# Fitting a minibinder to lipid A deacylase

The binder covers a stretch of beta strands on lipid A deacylase from Ramlibacter, where a largely hydrophobic surface gives way to polar side chains and a loop. All structures and binding effects here are model predictions, and experiments might show something different.

Target sequence: MKRRNELLRCVCLAAVVTGGLASPARAQGWQPSSFFVQGGVGEDRVQAAAVGVQWPWAWRANALGGELSVQTELFVALWRARAAAGGRENFQQLGLVPVLRYRFGDGRSPWFLEGGIGVSVTNKRFDTRDKTFSTNWNFSDNLAFGRSFGEQARHEVSLRLQHTSNGGLKKPNPGLNLVMLRYAAAF

Starting binder: MSRSERRVRRLIKIIRAIRIWLKLFIRNWLGDDDATPDDRKLMFRLMRLVDEIADALIERVERRRRRRR

Co-folded model of the target and the binder:
């Protein structure tokens, strides 16, 4: 009974977050502008790969010697980790991340930094040989450094650090760090 | 309100937003269960540094606005 009530609360929290992030979409206004693929490794020999799409916000500002902009990312990822019983186990992740970009040289440089804090869910709690999470919902904290290239800066590569944790809202909360390489391109 | 005043207000809002964002980022990364007392000390030190830099940037922006009057 208590475990069922906790599961119901977790499902309700996930539904509220998902519902809020899936606010009524205007079909013509929700077309993504770009896609990405990425892959990397993390703590405890975790391997990860992801694909996603991005939507730029209209907001832009010049500040601090560069150009600031924001985009929202939606991604799906696969994680492979060492299972407690031996061998490897797969986890599936869905994430939604608003990302702030700072492009050097008042926006004219091919180089940029990014930082993002978003939300994610996995199909099941990450419970492996090395780590036990208490939630299947977590923040997705991201930091990146990258470069654009090609005509109209349509192509990008970036090195990314990703931290997944519930921010201490529920324990255990060991956190998981990944280092990833991304290629992105405009449609 | 003048164009100059709108630009200053917007810049200050941006600095404040980035400050809040960076502090949350730092807390999420260094505040896990496995955080040692040294990790938590670093977390608080970094958060304080973010506040100090943001305050300094805001003051510099405010000082420039006053000098242009």
């Amino acid at each position: 009974m208590k475990r069922r009530n906790e599961l119901l609360r977790c499902v309700c929290l996930a539904a509220v977050v998902t519902g809020g992030l899936a606010s009524p979409a205007r079909a013509q206004g929700w077309q993504p502008s770009s896609f990405f693929v990425q892959g990397g490794v993390g703590e405890d020999r975790v391997q990860a790969a992801a694909v996603g799409v991005q939507w730029p916000w209209a907001w832009r500002a010049n500040a601090l010697g560069g150009e600031l902009s924001v985009q929202t990312e939606l991604f799906v990822a696969l994680w492979r980790a060492r299972a407690a019983a031996g061998g490897r186990e797969n986890f599936q992740q869905l994430g939604l991340v608003p990302v702030l970009r700072y492009r050097f040289g008042d926006g004219r440089s091919p180089w940029f930094l990014e930082g993002g804090i978003g939300v994610s869910v996995t199909n099941k709690r990450f419970d492996t040989r090395d780590k036990t999470f208490s939630t299947n919902w977590n923040f997705s904290d991201n930091l990146a450094f990258g470069r654009s290239f090609g005509e109209q800066a349509r192509h990008e590569v970036s090195l990314r650090l990703q931290h997944t944790s519930n921010g201490g809202l529920k324990k255990p909360n060991p956190g998981l760090n990944l280092v990833m390489l991304r290629y992105a391109a405009a449609f | 309100m003048s164009r100059s005043e709108r630009r200053v207000r917007r810049l200050i809002k941006i600095i404040r937003a980035i400050r809040i964002w960076l502090k949350l980022f730092i807390r999420n990364w260094l505040g896990d269960d496995d955080a040692t007392p040294d990790d938590r000390k670093l977390m608080f030190r970094l958060m304080r540094l973010v506040d100090e830099i943001a305050d300094a940037l805001i003051e510099r922006v405010e000082r420039r606005r006053r000098r242009r009057r």

The 69-residue binder lays its first helix across the strands, and the following loop meets the target's loop. Each mutant is made from, and compared with, the best design so far, called the template. Replacements are always in the binder.

## 1. What does I18T/N28D/D32P do?

Prediction: The mutant ranks far worse, with no reliable binding pose. Binder N28 originally hydrogen bonds to target D141, which may repel an aspartate. Proline also removes the side chain that bonds to target H163.

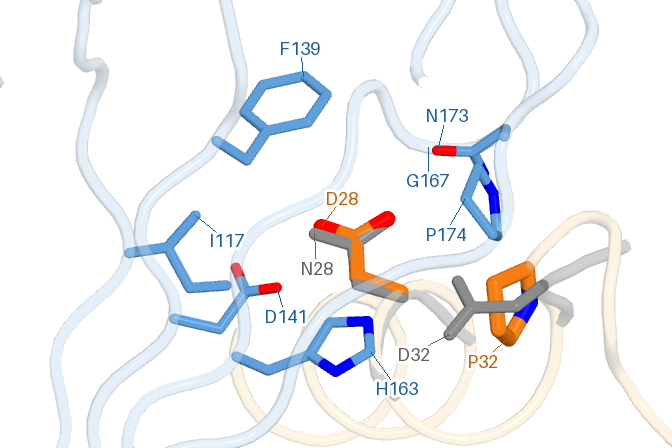
N28D/D32P overlaid on the template's pose near target D141 and H163, with old side chains gray, new ones orange and target residues blue. Only one of the repeated predictions is pictured each time, with dashes for its possible hydrogen bonds; a bond that most other predictions lack is treated as absent in the text.

## 2. How does F25T/N28D/L57I fare?

Prediction: It ranks worse, and its placement is uncertain. Threonine probably cannot cover target I117 and L143 as binder F25 does, and aspartate again risks repulsion from target D141.

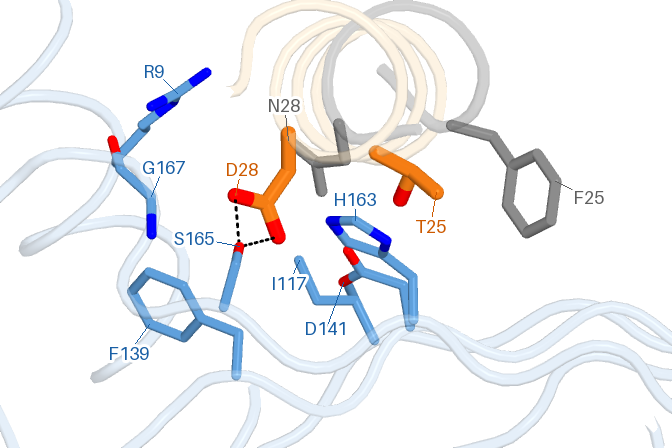
F25T/N28D with target I117 and D141.

## 3. What about F25W/W29F/D32P?

Prediction: Modelled binding is greatly reduced. Two rings that rest against target D141 change together with the hydrogen-bonding binder D32. Without a trustworthy pose, the cause stays open.

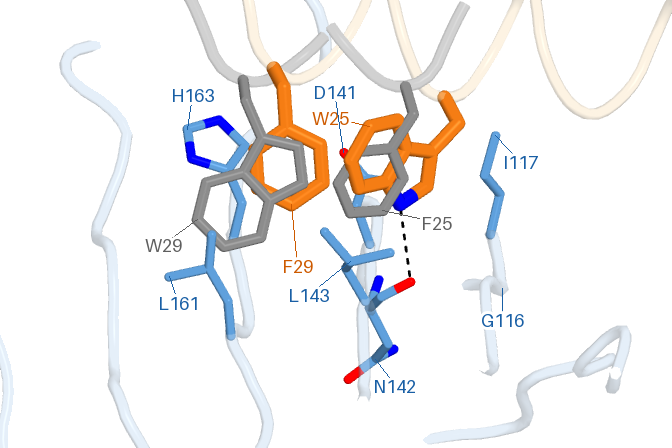
F25W/W29F with target D141, L143 and L161.

## 4. What follows from L11N/W21K/D33K?

Prediction: The design ranks far worse and finds no clear position. One lysine replaces the ring covering target G115, G116 and I117. The other likely turns a salt bridge with target K171 into repulsion.

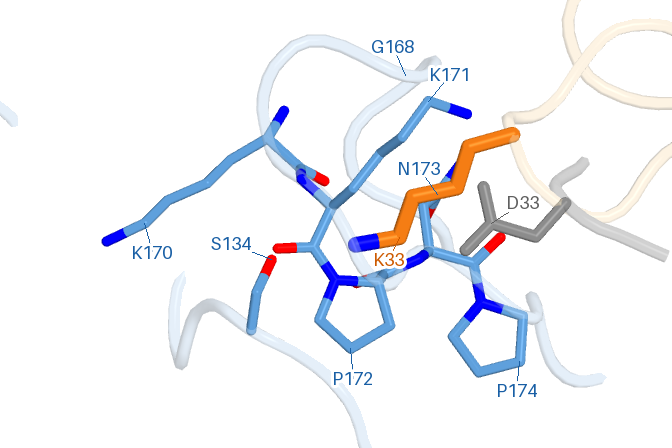
D33K overlaid on the template's pose near target K171 and N173.

## 5. How does W21F/N28R/W29F compare?

Prediction: Computed binding is greatly improved, and this becomes the template. Binder R28 makes a salt bridge with target D141, where asparagine offered a hydrogen bond, and also lies against target F139. Binder F21 still covers the target's glycines, whose lack of side chains leaves room for a flat ring, while binder F29 keeps target L161 and N177. Charge pairing plausibly helps, but no replacement is tested alone.

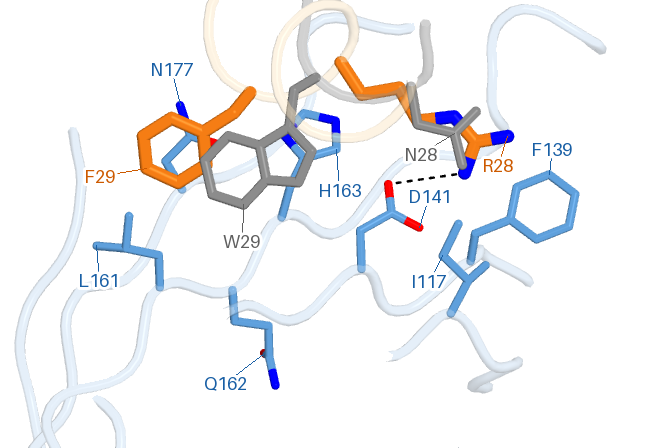
N28R/W29F with target F139, D141 and L161.

## 6. What does L22I/F29N/D32I change?

Prediction: It ranks far worse. Binder N29 touches target H163 but gives up L161 and N177, while binder I32 keeps only target P174. Losing the ring's hydrophobic packing may contribute.

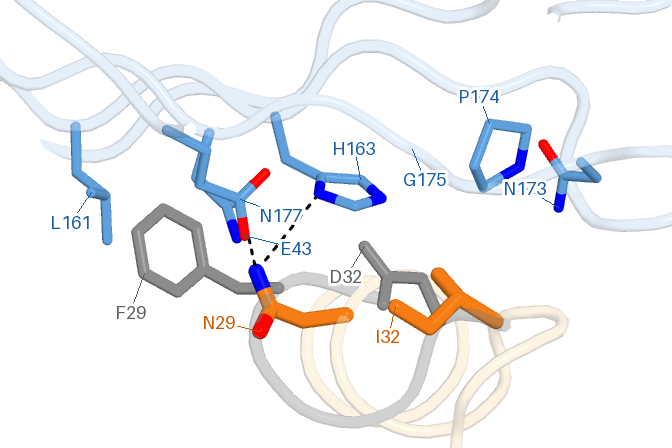
F29N/D32I with target L161, H163 and P174.

## 7. Where does I14Y/F21L/R28E rank?

Prediction: Far worse, with no dependable pose. Glutamate would put a negative charge beside target D141, and leucine may fit the target's glycine patch less well than a ring.

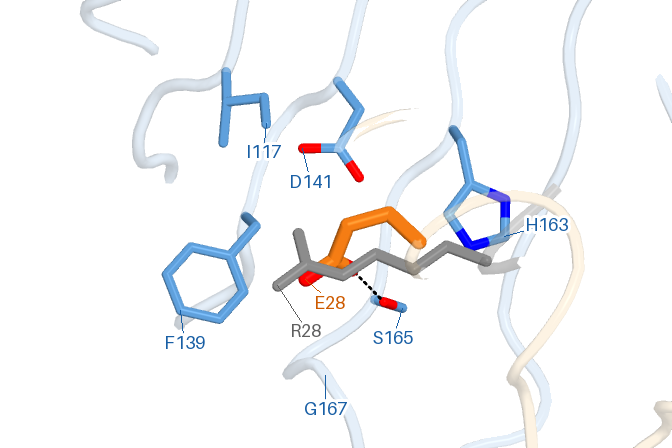
R28E with target F139 and D141.

## 8. What happens with I18L/F21T/R28N?

Prediction: Expected binding is sharply reduced, and the pose is unresolved. Asparagine cannot form the salt bridge to target D141, and small, polar threonine probably leaves the glycine patch uncovered.

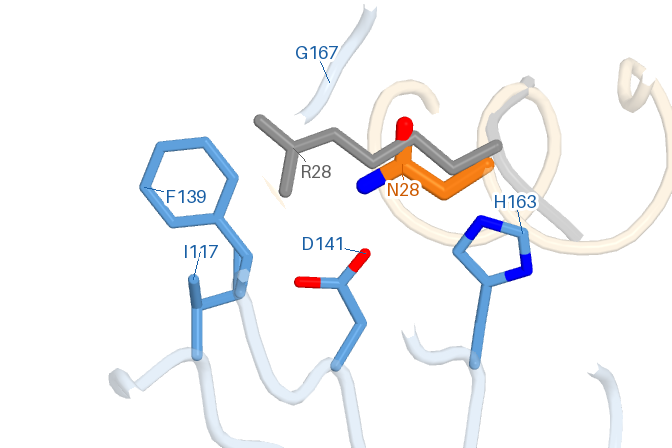
R28N overlaid on the template's pose near target D141.

## 9. How about I18F/R28Q/D32M?

Prediction: This mutant ranks far worse and cannot be placed reliably. It removes the charge facing target D141 and the aspartate beside target H163, while enlarging a marginal contact. These effects cannot be separated.

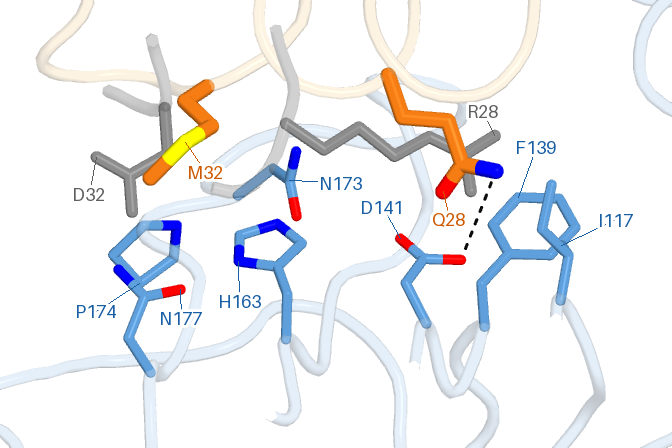
R28Q/D32M with target D141, H163 and P174.

## 10. What comes of R10E/F25Y/R28Q?

Prediction: Modelled binding is essentially unchanged, so the template stays. Binder Q28 loses the salt bridge but still rests on target F139 and D141, and binder Y25 adds target I117. The salt bridge thus seems dispensable here, perhaps because new contacts compensate.

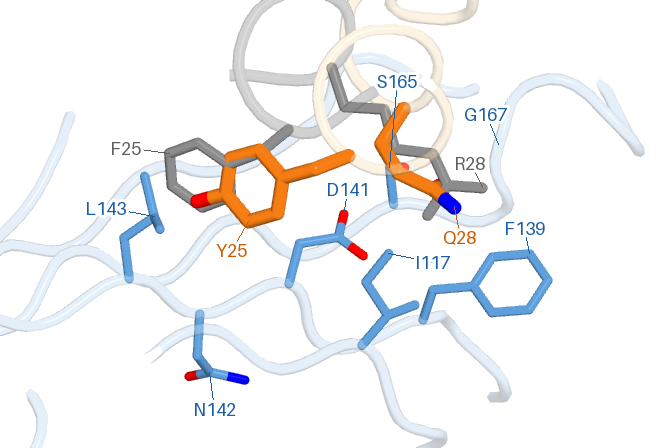
F25Y/R28Q with target I117, F139 and D141.

## 11. What does R10I/I15E/R28K do?

Prediction: It ranks far worse, without a convincing pose. Lysine preserves the charge, though not arginine's flat, hydrogen-bonding tip. Glutamate also replaces a hydrophobic contact with target L64, which could be costly.

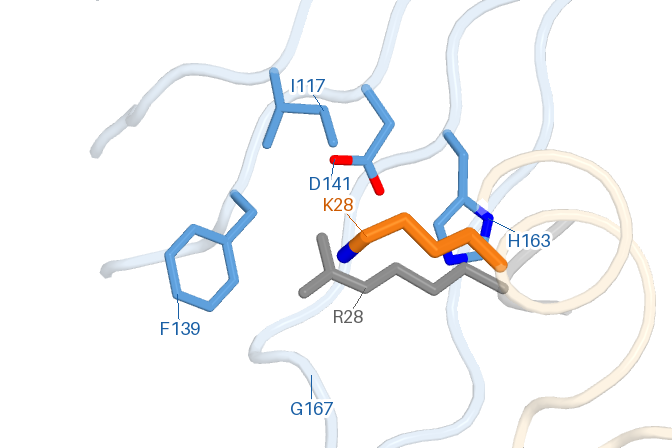
R28K with target F139 and D141.

## 12. How does L11Q/L24T/F25L fare?

Prediction: Computed binding is improved, giving a new template. Binder Q11 lets go of target A63 and L64, binder T24 keeps target I117, and binder L25 gains I117 while retaining target L143. Binder I18 and F21 now settle against target L68 and L100, respectively. The helix may sit more snugly overall.

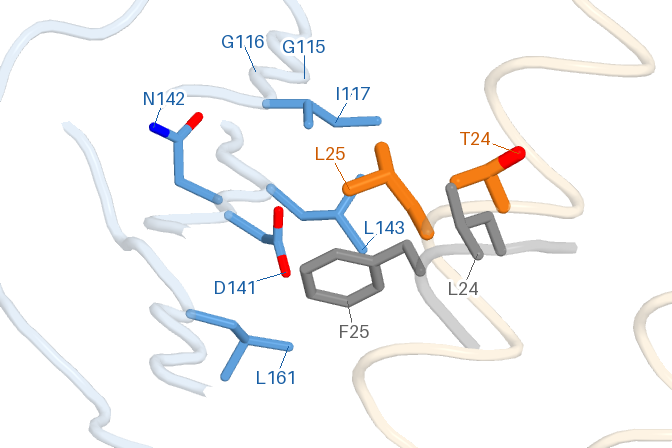
L24T/F25L with target I117 and L143.

## 13. What about R10H/T24Y/R28M?

Prediction: The design ranks worse. Binder Y24 adds a hydrogen bond to target D141, while binder M28 stays against that aspartate without a salt bridge. A nonpolar neighbor may suit the charge poorly.

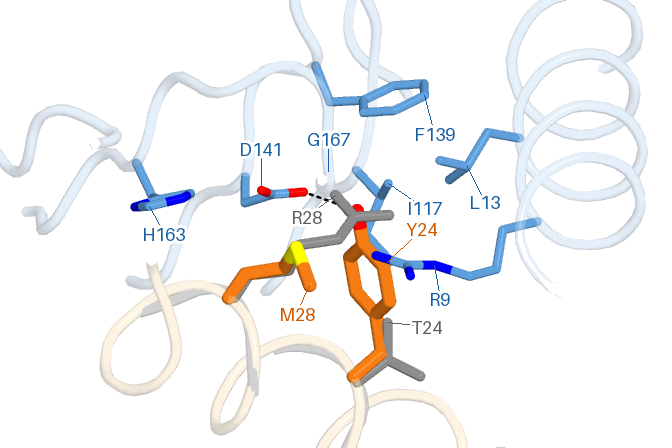
T24Y/R28M with target I117, D141 and H163.

## 14. What follows from V8A/I53T/R69Q?

Prediction: Expected binding is about unchanged, and the template is kept. None of these positions touches the target consistently, before or after.

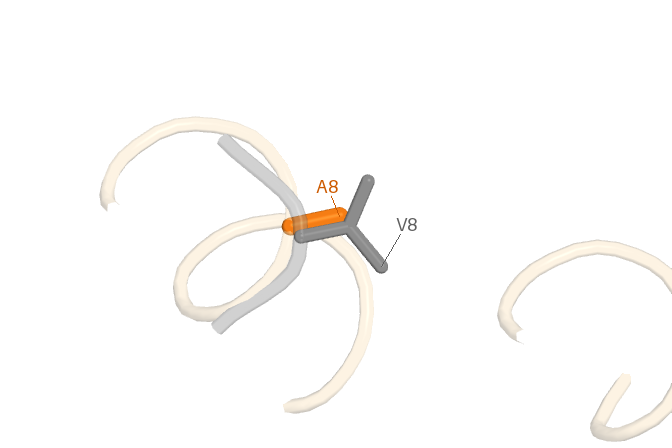
V8A, with no target residue close enough to show.

## 15. How does R10K/I18L/D39Q compare?

Prediction: It ranks better and becomes the template. Binder K10 only grazes target A61, binder L18 has lighter contact with target L68 than isoleucine had, and binder Q39 makes no lasting contact. The contacts do not explain the gain.

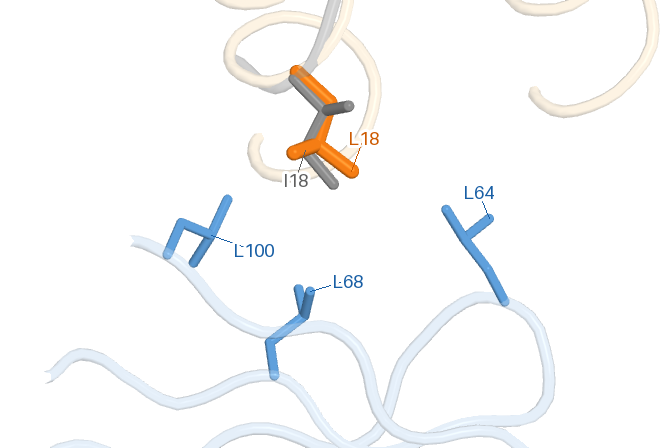
I18L with target L64, L68 and L100.

## What this target wants

Mutant 15 is the best design overall, ranking far better than the start with a confidently predicted interface. It carries R10K/L11Q/I18L/W21F/L24T/F25L/N28R/W29F/D39Q.

Final binder: MSRSERRVRKQIKIIRALRIFLKTLIRRFLGDDDATPDQRKLMFRLMRLVDEIADALIERVERRRRRRR

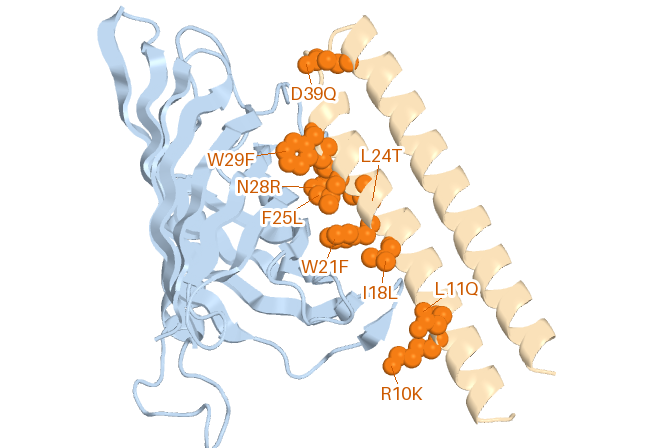
The final complex, with the target pale blue, the binder pale orange and changed side chains as orange spheres.

Because replacements come in groups, these preferences are inferences. Along the binder's first helix, the predictions favor an aromatic ring at 21 over the target's glycines, a sizeable hydrophobic side chain at 25 against target I117 and L143, and phenylalanine at 29 near target L161. Binder isoleucines 14 and 15 cover target A63 and L64. Arginine is favored at binder position 28, opposite target D141, although glutamine is tolerated in one combination.

In the binder's loop, the predictions favor keeping D32 beside target H163 and D33 paired with target K171. They disfavor combinations that put an acid at binder position 15 or 28, remove the ring at 21 or 29, or replace either of those loop aspartates.